Recognition of a copper-binding protein by a nanobody

The surface covered by this nanobody was a patch of loops and adjoining strand residues on a copper-binding protein from Alphaproteobacteria. All structures and outcomes described here were computed, and no affinity was measured. Numbering runs sequentially along each chain, not by an antibody scheme.

Target sequence, possibly a single domain: MRKLTPLSRRRFGQGLGASLALAGLPCPARAHDGPHEVEVRISGFTFQPDRVTIRTGDTVVWINTDLAPHTATARDGGWETGAIETGEQARLVFETPGDFDYFCAFHPHMTGSVSVRPKQSG

Starting nanobody: QVQLVESGGRLVQTGGSLRLSCAASGDTSGIYEMGWFRQAPGKEREFVAAIPMDRPLTYYADSVAGRFTISRDNAKNTVALQMNSLKPEDTAIYYCAAAAALSETETTYYWGQGTQVTVSS

Folding the sequences together gives this model.
């Protein structure tokens, strides 16, 4: 049976459509310092990295590379991705500063954190 | 390439037990997780159980928890699914699956051809 690499790449493309516009371009980043995306890979029943620091307006993208479905579910109940199936991904934009511990609702020993800092005052 | 070969599917009565086996062959060095999915007629394929290759942890869909047990033999890159207290709802084609790292950033998935499990009333 052949590997499912095309399906996996198609699913990555699903969640990274905006970043394709950024791929391989020498963008004059000085003219646009917009929101950033930070990827968290879910592999081996772990979040990698298990801690990320971002600023308000940034996006976290969870990419599930495990066979089992996973979630990223905030311990305080304030947000969750829902189930992320094999090879799929989910995106959340963080608008509120704070430190958010989270876990997989299917596998509670899987834990991570997102630290959201305010935008710097300009 | 990795090839996955399932065995052990057959007809059993409700309440019975069955053990499925899956052997991985070929370039298995990148496999980090193996597991089982199933697909009943007219339904989408669903996750059943998985086991990482580097830890003794096991994970199950709620519908089979407490009745099914996944196990592995890392030396042979094989996994087994012990299915107890079988119900007609467990009737499906059972697929072995493996997740493998091709690189630091790239994952691929391998699927067996499936083995039929039929649970009669």

In the starting model, the nanobody's framework residues F37 and F47 joined A97, A99 and Y109 of CDR3 around target L67. Y32 in CDR1 and R55 in CDR2 made hydrogen bonds to the backbone at target T65 and G44, respectively. Each mutant was compared with the parent, the best design up to that point, and all mutations were in the nanobody.

The first mutant combined L57→W in CDR2 with Y110→F in CDR3, where neither original residue had a steady target contact. Predicted stability was essentially unchanged, and the parent was kept. W57 reached target F45 and H109, and the nanobody's E33 and Y59 gained contacts, but its Y109 lost a hydrogen bond to target N64. The added contact brought no net benefit.

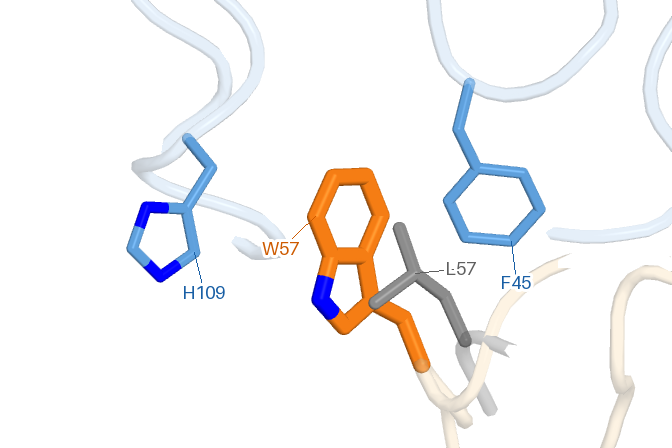
L57→W near target F45 and H109, with the old side chain in gray, the new one in orange and target residues in blue. Only one of the repeated predictions is pictured each time, with dashes for its possible hydrogen bonds; the text follows the consensus of the predictions, so the two can differ.

E104→D and T108→M altered CDR3, where E104 grazed target R41 and T108 had no lasting contact. The pair was predicted to be neutral and was not adopted. Although the pose shifted and the hydrogen bond to target N64 was again lost, both positions stayed peripheral.

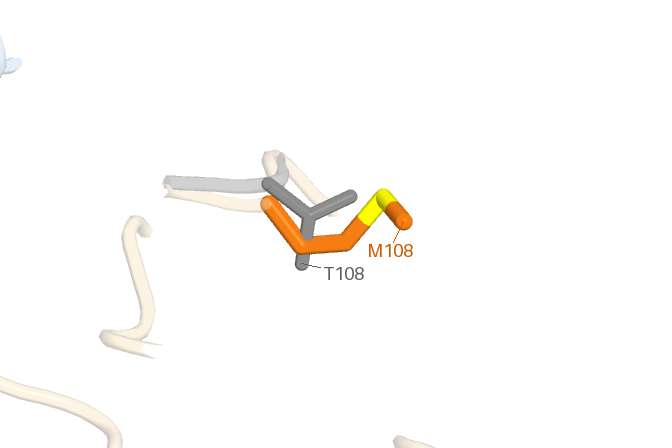
T108→M, with no target residue close enough to be drawn.

T107→P and Y109→F lay in the same loop. T107 rested on target T65, while Y109 hydrogen-bonded to the backbone of target N64 and T65 and packed against L67, T86 and G87. This mutant was predicted to stabilize the complex and became the parent. In a shifted pose, P107 still touched target T65, and F109 lay against T65, L67, T86 and G87 without the hydrogen bonds. Proline may have stiffened the loop, or a nonpolar ring may have suited the site better.

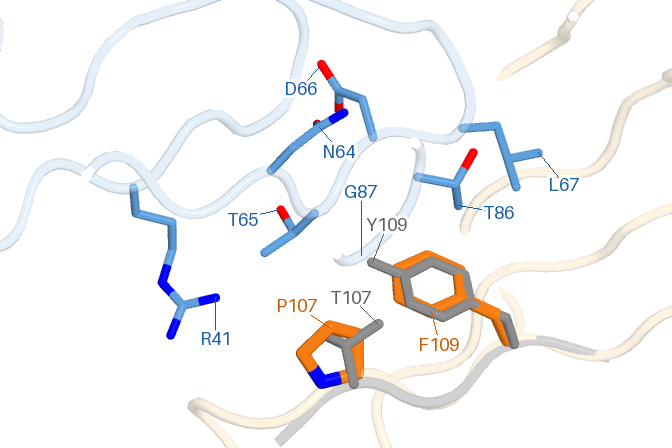
Y109→F and T107→P beside target N64, T65, L67, T86 and G87.

G35→M replaced a CDR1 glycine at the edge of target L67, and F109→L replaced the ring just introduced. The two were predicted to destabilize the complex severely. No reliable binding arrangement emerged. Methionine may have crowded target L67, and leucine lacks the ring's flat face.

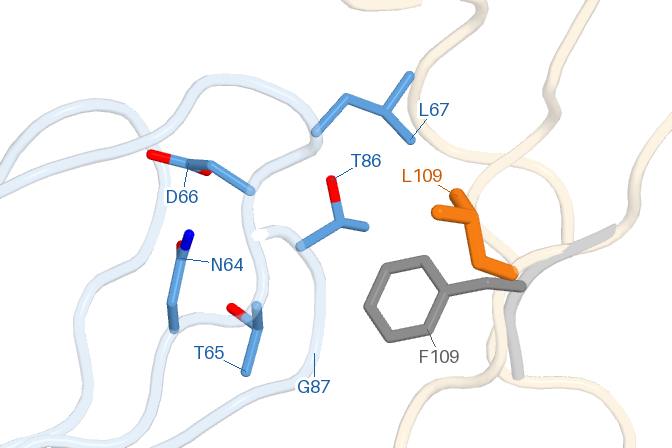
F109→L modelled near target T65, L67, T86 and G87.

Next, M34→L changed a CDR1 residue that only brushed target L67, while F109→H altered the ring spanning target T65, L67, T86 and G87. The complex was predicted to be destabilized, so the parent stood. The pose moved, adding CDR1 contacts, and the nanobody's H109 hydrogen-bonded to the backbone of target T65. It still touched target L67 but left T86 and G87, suggesting that polar bonds did not repay the lost packing.

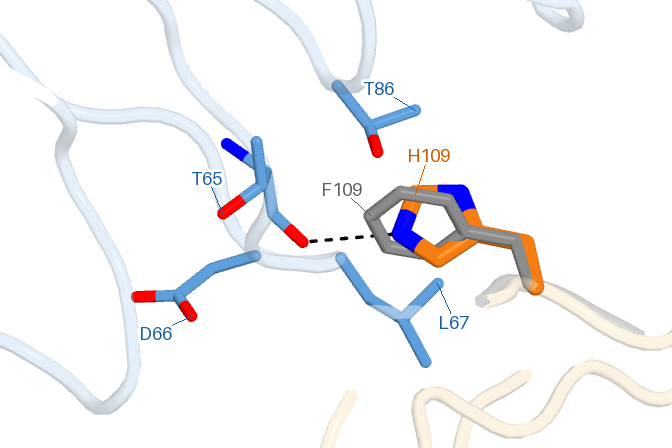
F109→H among target T65, D66, L67 and T86.

M34→R was paired with R55→Y, at positions then in marginal contact with target L67 and G44, respectively. Together they were predicted to destabilize the complex. The pose shifted, yet both contacts remained marginal and offered no explanation. Position 34 usually points into a nanobody's core, where arginine would be poorly accommodated.

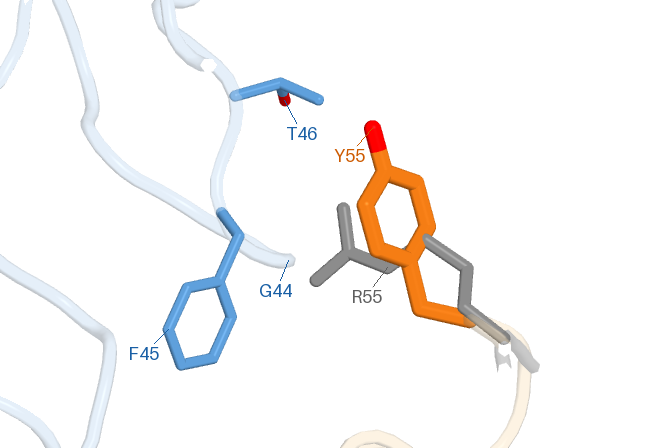
R55→Y near target G44, F45 and T46.

M34→W and R55→Q revisited those positions alongside A97→Y, at an alanine packed against target L67. A large destabilization was predicted, and the nanobody found no well-defined pose. Tyrosine may have filled the space needed by target L67, though tryptophan could also have strained the nanobody's core.

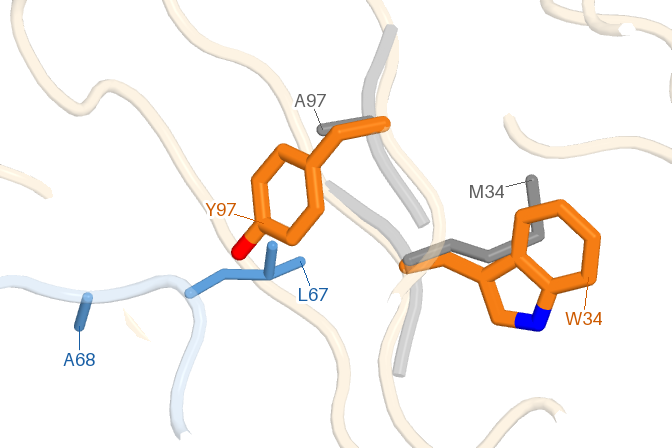
A97→Y and M34→W modelled near target L67 and A68.

L57→S and T105→V involved a CDR2 leucine without steady contact and a CDR3 threonine that skimmed target R41. The pair was predicted to stabilize the complex and was carried forward. S57 remained clear of the target and V105 hardly met target R41, so the contacts did not account for the gain.

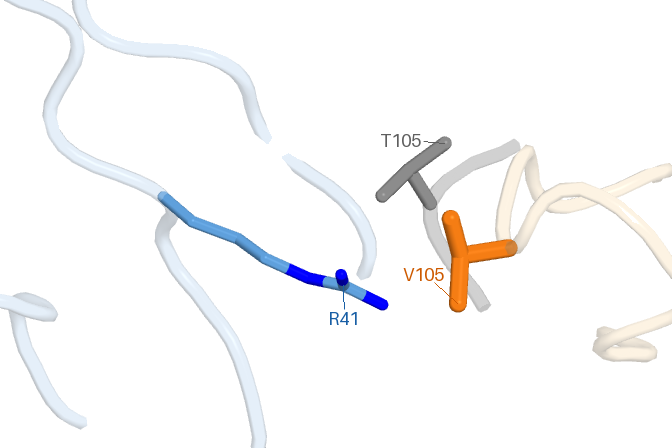
T105→V beside target R41.

E33→Q and V105→N followed. E33 in CDR1 packed on target L67 and hydrogen-bonded to its backbone, but sat near the like charge of target D66; V105 lay at the fringe of target R41. The prediction showed no appreciable change, and the parent was retained. In an altered pose, Q33 kept the L67 contacts and hydrogen-bonded to target D66, while N105 made a backbone hydrogen bond with target R41. The apparent charge clash may therefore have cost little.

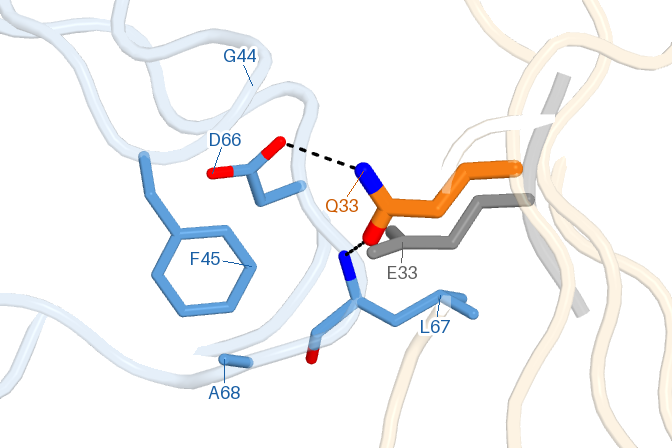
E33→Q near target D66, L67 and A68.

G30→S, P52→F and L102→R placed one mutation in each CDR, all at residues lacking steady contact. Predicted to stabilize the complex, this mutant became the parent. F52 packed against target G44 and F45, and the nanobody's E106 formed a salt bridge with target R41, while S30 and R102 stayed unengaged. Aromatic packing and charge pairing were plausible causes, although no mutation was tested alone.

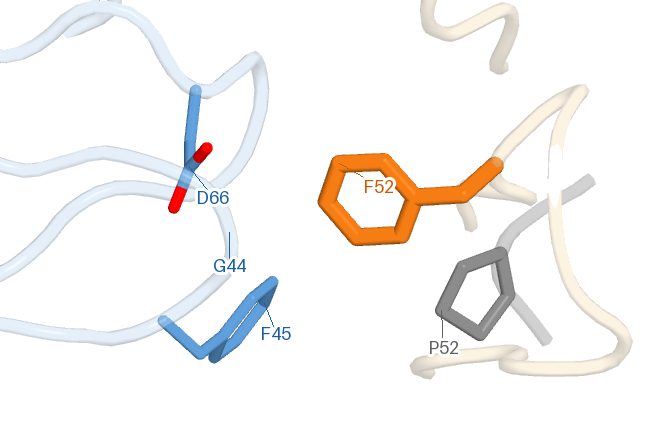
P52→F near target G44, F45 and D66.

F52→N exchanged the ring on target G44 and F45, accompanied by S57→L and T108→I at positions without regular contact. The combination was predicted to destabilize the complex strongly. N52 and I108 made no steady contact, L57 just reached target G44, and the E106 salt bridge disappeared. Losing both the ring's packing and the charge pair probably contributed.

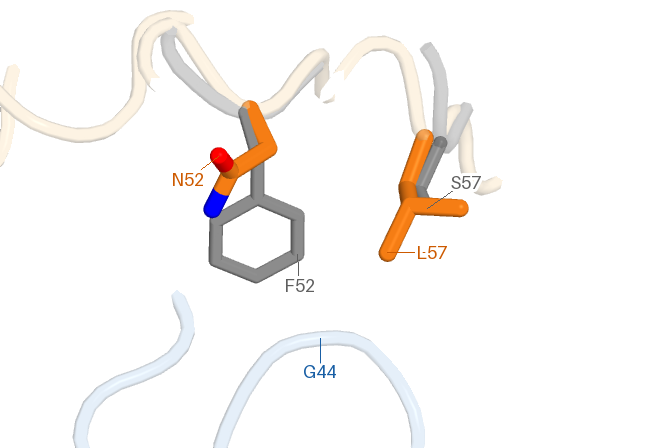
F52→N and S57→L near target G44.

A97→Y and A99→F changed the two CDR3 alanines lying against target L67. Here the prediction was for a much less stable complex, with no dependable pose. Two large rings probably left the target's leucine too little room.

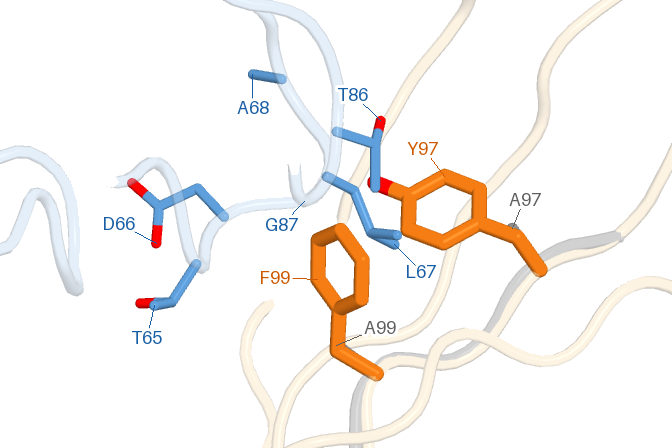
A99→F and A97→Y modelled around target L67 and its neighbors T65, D66 and A68.

E106→Y, P107→D and F109→W together replaced the salt-bridge partner of target R41, the proline on target T65 and the ring spanning target T65, L67, T86 and G87. They were predicted to destabilize the complex greatly. The pose shifted, Y106 made no steady contact, and D107 took over the salt bridge. W109 kept the other contacts but lost target L67, so a replacement charge pair apparently could not offset the disturbed packing.

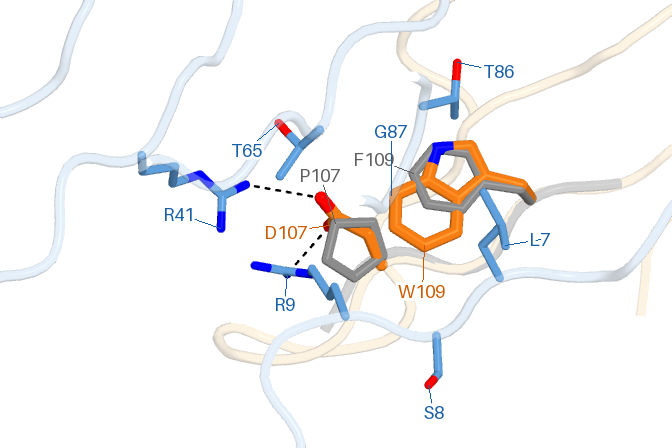
F109→W and P107→D near target R41, T65, T86 and G87.

P107→T and F109→Y restored the starting residues where proline touched target T65 and phenylalanine covered target T65, L67, T86 and G87. The reversion was predicted to destabilize the complex sharply. Y109 kept that packing and regained its hydrogen bonds to target N64 and T65, but T107 only grazed the target and the E106 salt bridge was lost. This supported the proline and phenylalanine as a pair, perhaps because they set the shape of CDR3.

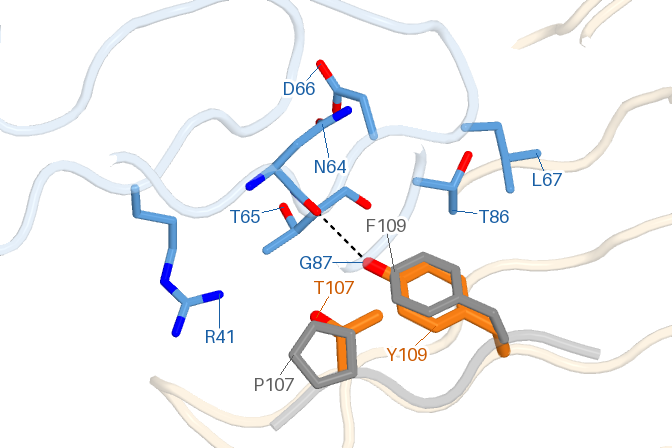
F109→Y and P107→T near target R41, N64, T65, L67, T86 and G87.

F52→S and Y59→R changed two CDR2 rings on target F45, the former also touching target G44. The predicted effect was a marked destabilization. S52 kept only target F45, and although R59 spread over target F45, A68, F106 and H107, the nanobody's E106 lost its salt bridge. A wider reach seemed a poor substitute for aromatic packing.

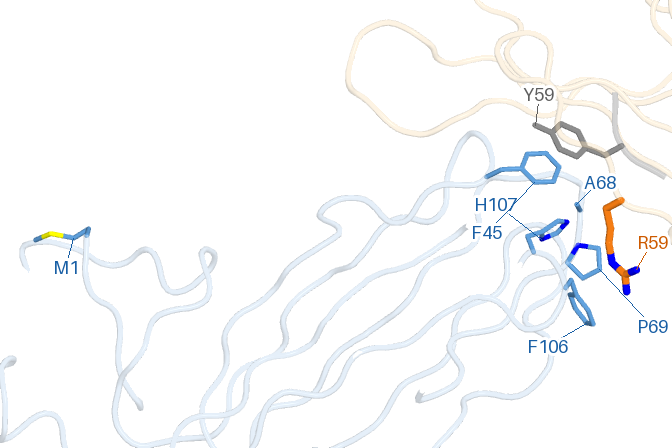
Y59→R near target F45, A68, F106 and H107.

E33→F and Y59→W replaced the glutamate against target D66 and L67 and the tyrosine on target F45. This mutant was predicted to destabilize the complex substantially, and its pose was unresolved. Unlike glutamine, phenylalanine could not hydrogen-bond through its side chain to the backbone of target L67, and either new ring may have been too bulky.

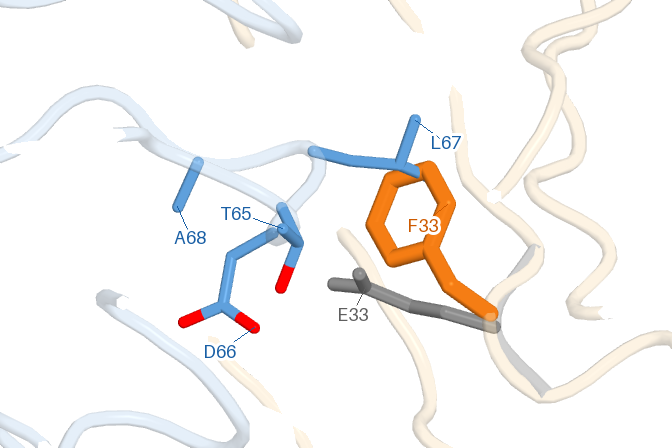
E33→F modelled near target T65, D66, L67 and A68.

The best design overall carried G30→S, P52→F, L57→S, L102→R, T105→V, T107→P and Y109→F. It was predicted to form a far more stable complex than the starting nanobody, with a confidently modelled interface.

Final nanobody: QVQLVESGGRLVQTGGSLRLSCAASGDTSSIYEMGWFRQAPGKEREFVAAIFMDRPSTYYADSVAGRFTISRDNAKNTVALQMNSLKPEDTAIYYCAAAAARSEVEPTFYWGQGTQVTVSS

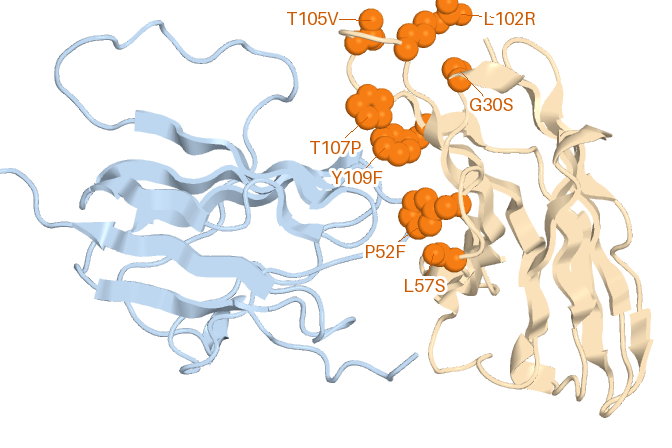
The final complex, with the target in pale blue, the nanobody in pale orange and side chains that differ from the start as orange spheres.

The predictions favored a snug pocket for target L67, with the nanobody's aromatic F37, F47 and F109 around small A97 and A99. They favored phenylalanine at 109 together with proline at 107 over target T65, rings at 52 and 59 against target F45, and an acidic residue at 106 facing target R41. Y32, E33 and R55 supplied hydrogen bonds to the target's backbone, and glutamine appeared tolerable at 33.

Because mutations came in groups, these preferences remain inferences. The predictions argued against bulky additions at nanobody positions 33, 35, 97 and 99, against replacing M34, and against trading the rings at 52 and 109 for more polar side chains. Extra hydrogen bonds alone were no reliable guide to predicted stability.